Target, a YbaB/EbfC DNA-binding family protein from Pseudonocardiaceae: MLGQDPIKAGEQLQRFAENLQQKAQRYSALHQRLGSVGVTERSAGGEVTVTVDANGVLTDLELSERTKGMDPAMVSATIMSCLRQAQAKLREQVATLVHETVGDDPAGNNIVNQYAERFPDPVDEDGDDPSLRELSIGRLEDESAERKPEPRRPRPRPLEDEDDDLGGGSILRR

Starting binder, a 73-residue minibinder: QSLKEIFENRMKEIKEFFAKIKERFEESGKDNPIFKELYKKFYDEMKKEAEEFEKEFYEFFKKEEEKEEKKKK

This is the structural model for those sequences.
Amino acid sequence: MLGQDPIKAGEQLQRFAENLQQKAQRYSALHQRLGSVGVTERSAGGEVTVTVDANGVLTDLELSERTKGMDPAMVSATIMSCLRQAQAKLREQVATLVHETVGDDPAGNNIVNQYAERFPDPVDEDGDDPSLRELSIGRLEDESAERKPEPRRPRPRPLEDEDDDLGGGSILRR
Amino acid sequence: QSLKEIFENRMKEIKEFFAKIKERFEESGKDNPIFKELYKKFYDEMKKEAEEFEKEFYEFFKKEEEKEEKKKK
Repeated sequence: MLGQDPIKAGEQLQRFAENLQQKAQRYSALHQRLGSVGVTERSAGGEVTVTVDANGVLTDLELSERTKGMDPAMVSATIMSCLRQAQAKLREQVATLVHETVGDDPAGNNIVNQYAERFPDPVDEDGDDPSLRELSIGRLEDESAERKPEPRRPRPRPLEDEDDDLGGGSILRR
Repeated sequence: QSLKEIFENRMKEIKEFFAKIKERFEESGKDNPIFKELYKKFYDEMKKEAEEFEKEFYEFFKKEEEKEEKKKK
């Protein structure tokens, strides 16, 4: 590789530098596009509309006249369901955007995984859709068990990566 | 123009580019924790790759210098 031809070694250095620059440009573009992502979701009956930003933070909440006849507990549940659905859509949009912008790359996949970790699919709601998912039968535990392999992944977040500001609070509001 | 000097100049340019990218991300990062994490992961990986590549090149130059000393003996 390096030791036998200065011109080829120089070309390899140039190619390395170009690849790093192209990768940096793609992630800069991803950063800009992520900054404009947002989701507005409405409840099925139109009682609640929520909007979340790219962080999954609720930035707008609208309650229609239809909520006046609802129990407060039902309004609360509807808001939370709508919020979770909005966050699930955000996760999907982010995954699509990442793959479109940077392709199948480890750093991009890490971001997609972080969104999936923070905004998991709503489970065990009516939308369970067990007729379709019943096939994954023997895996009920793996999805709802919470036994995730975490115990085997000792370092969920080194101090510098996620423990800093990303502790639950920063995601919800800040 | 030695290969070592060309390498060092190019690595300097790459490090300056990383510094500009880091500054740009911090300037536009806002208070979005996921964006902060995005550029942290990316920056750390790119820096690590550049440092490993730089290390390999300096090891190569060290071996070439040792070969030249042996020839002069």

The site is mostly helical. The binder's two helices lie along the target from Leu2 to Gly35, and the second also reaches the target's Ala54, Asn55 and the stretch from Ile111 to Arg118. All structures and effects described here come from computer prediction, not measurement.

## Design 1: positions 37 and 40

If p.Glu37Arg and p.Lys40Gln are made, the binder is predicted to bind about equally well. Binder Arg37 still touches target Gln114, but loses glutamate's hydrogen bond and brings positive charge near target Arg118. Position 40 has no lasting contact either way. The pose shifts, and the starting binder stays the best design so far.

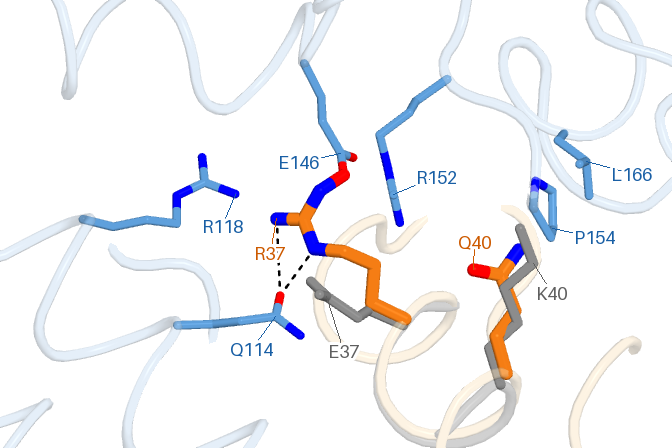
p.Glu37Arg and p.Lys40Gln with target Gln114 and Arg118, the old binder overlaid on the new pose (old side chains gray, new orange, target blue). Dashes in these pictures mark polar contacts in a single prediction; the text follows the consensus of the predictions, so the two can differ.

## Design 2: positions 33 and 60

The model says p.Pro33Glu with p.Phe60Lys leaves the interface about as strong. Binder position 33 stays off the target, and Lys60 gives up phenylalanine's contact with target Leu2 and Gly3. New contacts from binder Leu3 and Glu64 to target Gln4 may compensate. Neither change is kept.

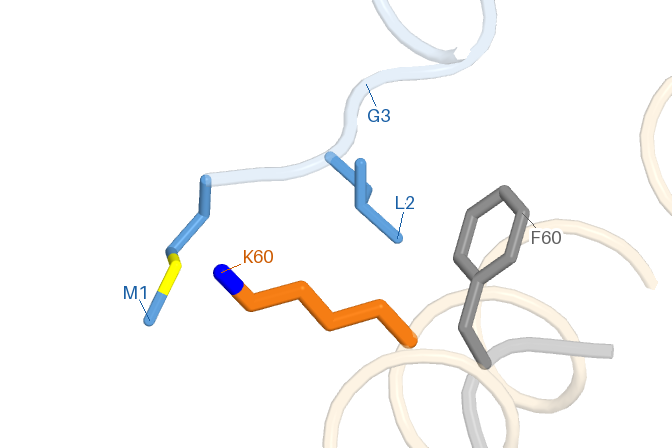
p.Phe60Lys with target Met1, Leu2 and Gly3.

## Design 3: positions 25 and 56

For p.Phe25Trp with p.Glu56Lys, predicted binding is steady. Binder Trp25 trades target His31 for Tyr27 and adds a hydrogen bond to target Ser28, suggesting room for a larger ring. Binder Lys56 rests against target Met1. Both changes are set aside.

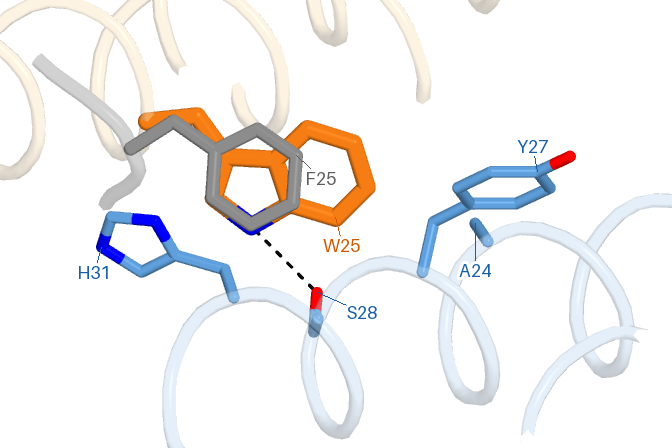
p.Phe25Trp with target Tyr27, Ser28 and His31.

## Design 4: positions 38 and 64

Together, p.Leu38Phe and p.Glu64Arg are expected to leave affinity intact. Binder Phe38 remains against target Tyr27 and Ile111, exchanging Leu30 for Ala107, while binder Arg64 hydrogen-bonds to the target's Gln4 backbone. The salt bridge from binder Glu49 to target Lys23 disappears, so gains and losses may cancel. The pair is dropped.

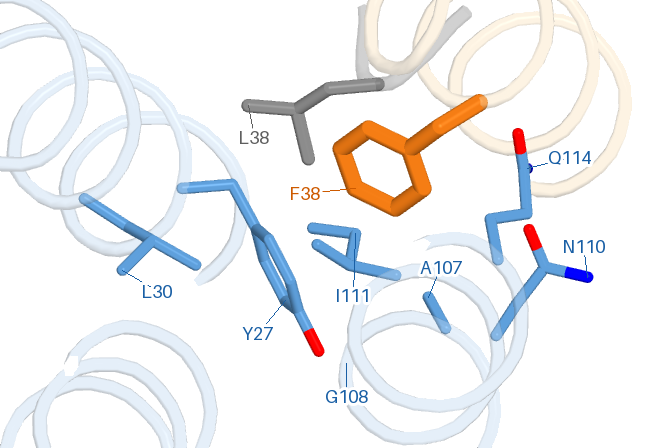
p.Leu38Phe with target Tyr27, Leu30, Ala107 and Ile111.

## Design 5: positions 36 and 64

There is reason to expect that p.Lys36Arg with p.Glu64Asp makes binding neither stronger nor weaker. Both preserve charge at binder positions that contribute little: Arg36 stays clear of the target, and Asp64 only grazes target Leu2. Neither is kept.

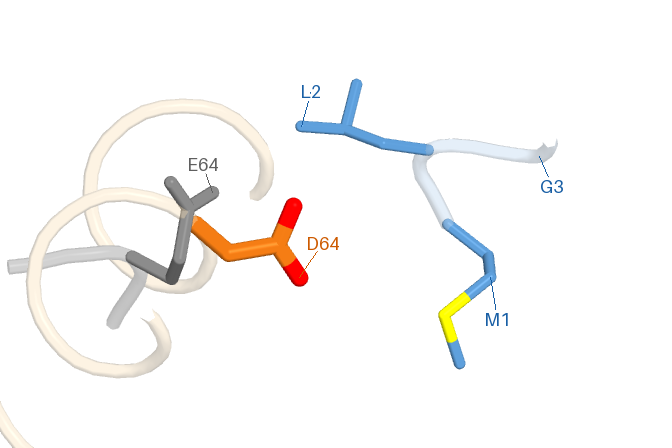
p.Glu64Asp with target Met1, Leu2 and Gly3.

## Design 6: positions 34 and 49

If p.Ile34Val and p.Glu49Leu are made, the binder is predicted to bind worse. Its placement becomes uncertain, so the new contacts cannot be read. Valine shortens the side chain that lay against target Asn55, Tyr115 and Arg118, and leucine cannot form a salt bridge with target Lys23. Either could matter, and both are discarded.

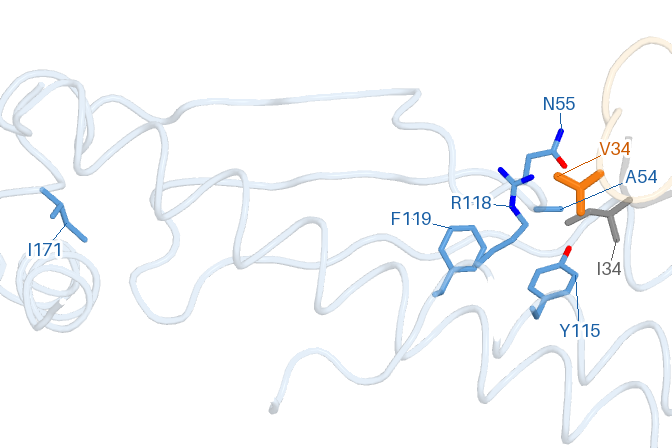
p.Ile34Val with target Asn55, Tyr115 and Arg118.

## Design 7: positions 18, 39 and 41

The model says p.Phe18Ile, p.Tyr39Phe and p.Lys41Ile together strengthen the interface. Binder Ile41 settles against target Ala107 and Asn110, where lysine only brushed Asn110, so nonpolar packing may help here. Binder Ile18 still meets target Leu20, and Phe39 has no lasting contact. The pose shifts, bringing binder Ile14 and Glu49 onto target Phe16. This becomes the best design so far.

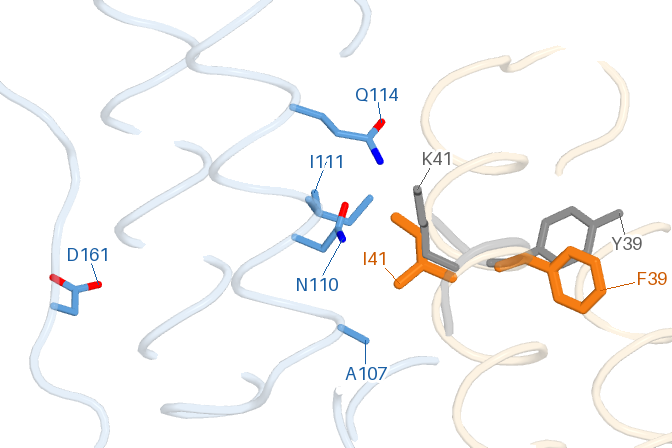
p.Lys41Ile and p.Tyr39Phe with target Ala107, Asn110 and Ile111.

## Design 8: positions 42, 50 and 60

For p.Phe42Tyr, p.Ala50Val and p.Phe60Leu, computed binding holds level. Binder Tyr42 keeps a ring against target Lys23 and Tyr27, Val50 stays on target Phe16, and Leu60 moves toward target Leu2 and Gln4. Similar side chains seem to do similar work, and none is adopted.

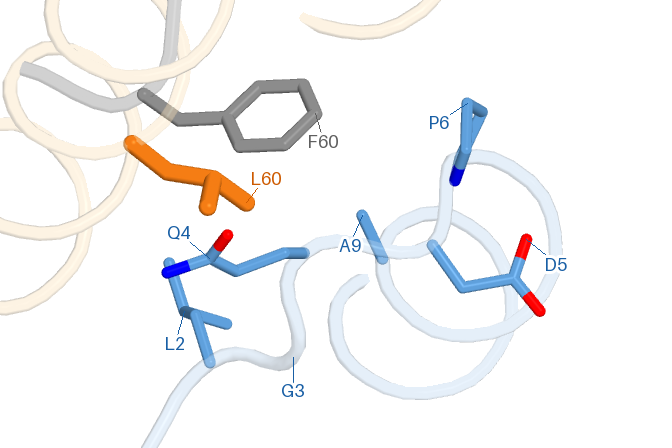
p.Phe60Leu with the target's Leu2 to Pro6.

## Design 9: positions 45 and 50

In the binder, p.Glu45Ile with p.Ala50Gln is expected to leave affinity much as it was. Ile45 only skims target Lys23, Pro106 and Ala107, and Gln50 touches target Phe16 as alanine did. With little new packing, both are left behind.

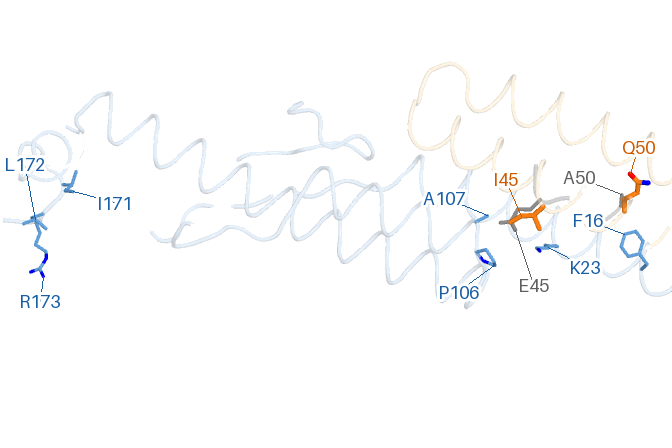
p.Glu45Ile and p.Ala50Gln with target Phe16, Lys23, Pro106 and Ala107.

## Design 10: positions 7, 34 and 45

There is reason to expect that p.Phe7Ile, p.Ile34Tyr and p.Glu45Phe make binding weaker. Binder Ile7 keeps target Leu13 but loses Ala9 and Gly10, and binder Tyr34 keeps target Asn55 but loses Tyr115 and Arg118. These losses apparently outweigh binder Phe45's new packing against target Pro106 and Ala107. The changes are discarded.

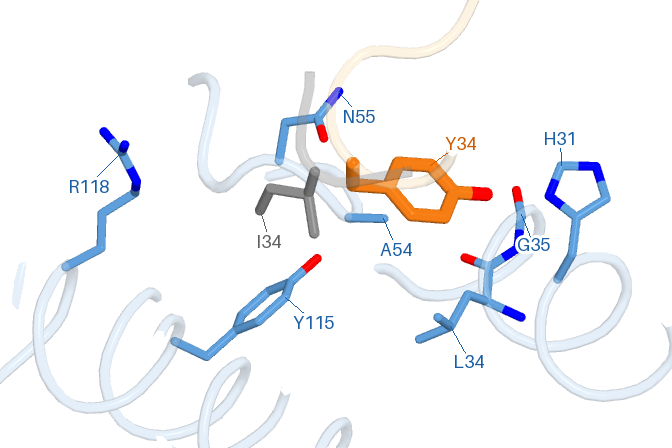
p.Ile34Tyr with target Asn55, Tyr115 and Arg118.

## Design 11: positions 34 and 64

If p.Ile34Phe and p.Glu64Tyr are made, the binder is predicted to bind better. Binder Phe34 holds target Asn55, Tyr115 and Arg118, as tyrosine did not, suggesting that this spot suits a ring without a hydroxyl. Binder Tyr64 gains a contact with target Pro6, and Phe39 now reaches target Leu30 and Leu34. Either change could be responsible, and both join the best design so far.

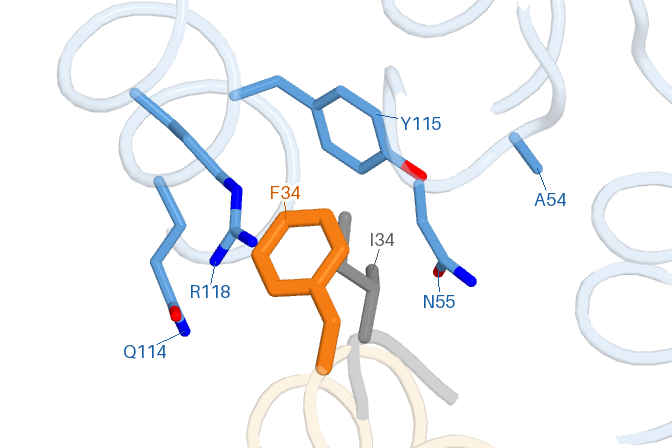
p.Ile34Phe with target Asn55, Tyr115 and Arg118.

## Design 12: positions 37 and 53

The model says p.Glu37Lys with p.Phe53Glu leaves the interface's strength intact. Binder Glu53 loses target Leu2 and Leu13 but stays on Phe16 and hydrogen-bonds to Gln12. Binder Lys37 hydrogen-bonds to target Gln114. These polar contacts may offset the lost packing. Neither change is kept.

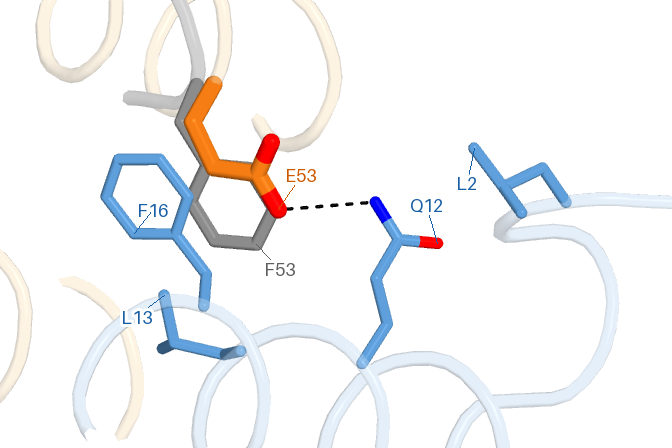
p.Phe53Glu with target Leu2, Gln12, Leu13 and Phe16.

## Design 13: positions 14, 34 and 39

For p.Ile14Ala, p.Phe34Tyr and p.Phe39Tyr, predicted binding is much lower. The pose shifts, small Ala14 leaves target Phe16 and Ala17, and binder Tyr34 barely reaches phenylalanine's partners. Binder Tyr39 hydrogen-bonds to target His31 but loses Tyr27, Leu30, Leu34 and Ile111, a largely nonpolar patch that may disfavor a hydroxyl. The blame cannot be divided, and all are discarded.

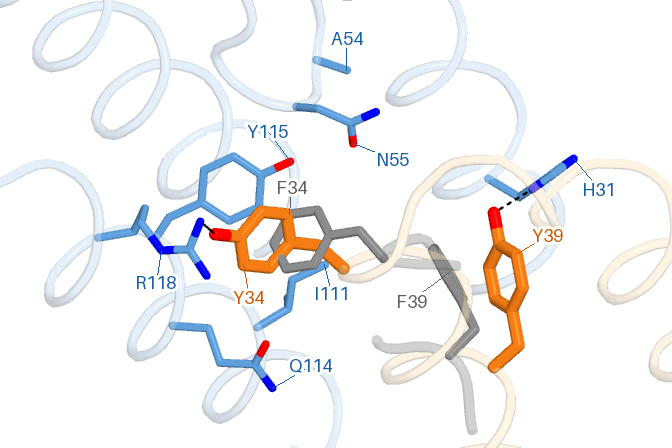
p.Phe34Tyr and p.Phe39Tyr with target His31, Asn55, Ile111 and Tyr115.

## Design 14: positions 14, 28 and 64

Together, p.Ile14Trp, p.Ser28His and p.Tyr64Trp are expected to lower affinity sharply. Binder Trp14 lies on target Leu20 instead of Phe16 and Ala17, and its bulk may drive the accompanying shift in pose. Binder His28 gains packing against target His31, but Trp64 only grazes target Gln4 and Pro6. None is kept.

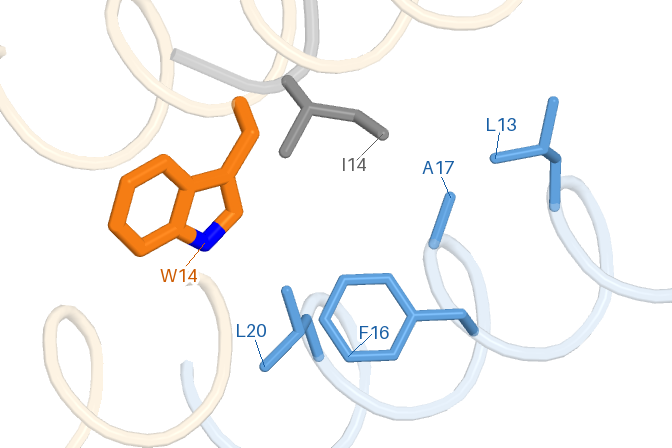
p.Ile14Trp with target Phe16, Ala17 and Leu20.

## Design 15: positions 39, 42 and 60

There is reason to expect that p.Phe39Lys, p.Phe42Lys and p.Phe60Lys make binding far weaker. The pose shifts, and binder Lys39 and Lys60 lose hold of the target. Binder Lys42 forms a salt bridge with target Asp105 but sits near the like-charged Lys23. Lys60 was tolerated in design 2, in a different background, so positions 39 and 42 are the likelier causes. All are dropped.

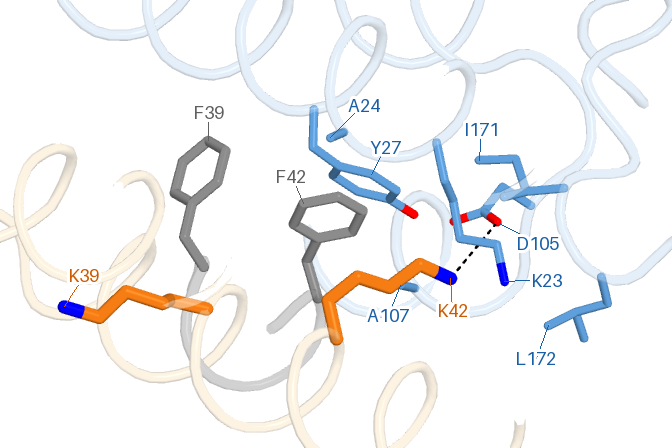
p.Phe42Lys and p.Phe39Lys with target Lys23, Tyr27 and Asp105.

## Design 16: positions 25 and 38

If p.Phe25Ser and p.Leu38His are made, the binder is predicted to bind worse. Binder Ser25 loses target Tyr27 and Ser28 and hardly reaches His31. Binder His38 hydrogen-bonds to target Gln114 but loses Tyr115. Both positions accepted large hydrophobic rings earlier, so lost nonpolar packing is a plausible cause. The pair is discarded.

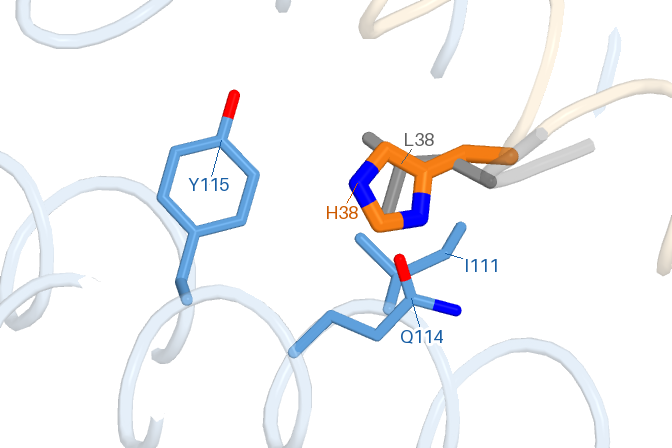
p.Leu38His with target Ile111, Gln114 and Tyr115.

## Design 17: positions 22 and 29

The model says p.Lys22Gln with p.Gly29Ser strengthens the interface. Binder Ser29 hydrogen-bonds to target His31, where glycine made no lasting contact, and binder Arg10 regains a hydrogen bond to target Gln14. Position 22 stays off the target, so serine is the likelier contributor, though it is not tested alone. This is now the best design so far.

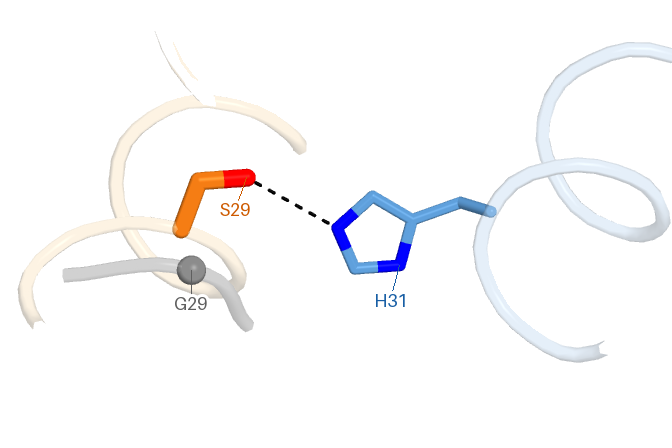
p.Gly29Ser with target His31.

## Design 18: positions 14 and 53

For p.Ile14Met with p.Phe53Pro, predicted binding is steady. Flexible binder Met14 keeps target Phe16 and Ala17 and adds Leu20 and Gln21. Binder Pro53, a residue that tends to strain helices, retains only target Phe16. The effects may cancel, and neither change is kept.

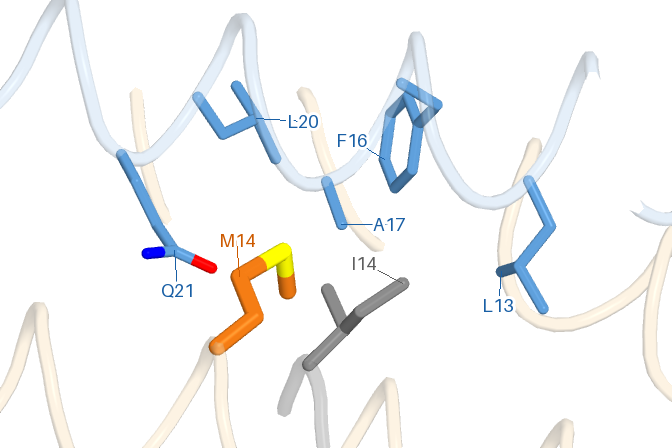
p.Ile14Met with target Phe16, Ala17, Leu20 and Gln21.

## What this target wants

Design 17 is the best overall, with a confidently modelled interface and far better predicted binding than the start. It carries p.Phe18Ile, p.Lys22Gln, p.Gly29Ser, p.Ile34Phe, p.Tyr39Phe, p.Lys41Ile and p.Glu64Tyr.

Final binder: QSLKEIFENRMKEIKEFIAKIQERFEESSKDNPFFKELFKIFYDEMKKEAEEFEKEFYEFFKKYEEKEEKKKK

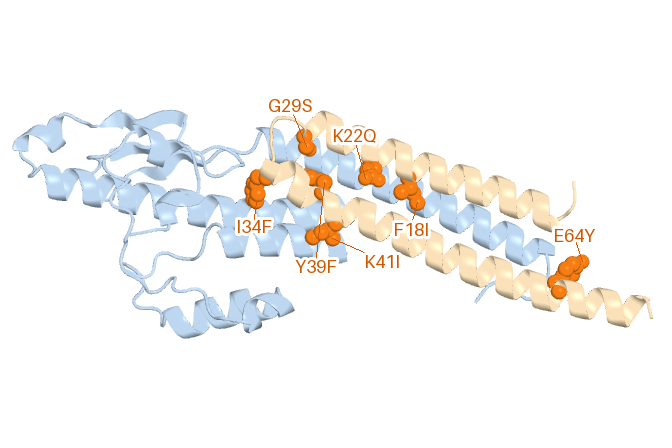
The final complex, with the target pale blue, the binder pale orange and side chains that differ from the start as orange spheres.

The predictions favor a broad hydrophobic face, though changes came in groups and individual roles are inferred. On the binder's second helix, they favor Phe34 against target Asn55, Tyr115 and Arg118, and Phe39 against target Tyr27, Leu30, Leu34 and Ile111. Nonpolar residues suit binder positions 38 and 41, and an aromatic ring suits 42.

On the first helix, they favor Phe7 near target Leu13, isoleucine or methionine at 14 against target Phe16 and Ala17, and a large ring at 25. At the edges, binder Ser29 offers a hydrogen bond to target His31, and Tyr64 rests on target Pro6. Binder positions 37, 50 and 53 appear tolerant.

The predictions argue against tyrosine or valine at 34, tyrosine or lysine at 39, lysine at 42, very small or bulky residues at 14, and trading the packing at 25 and 38 for polar side chains.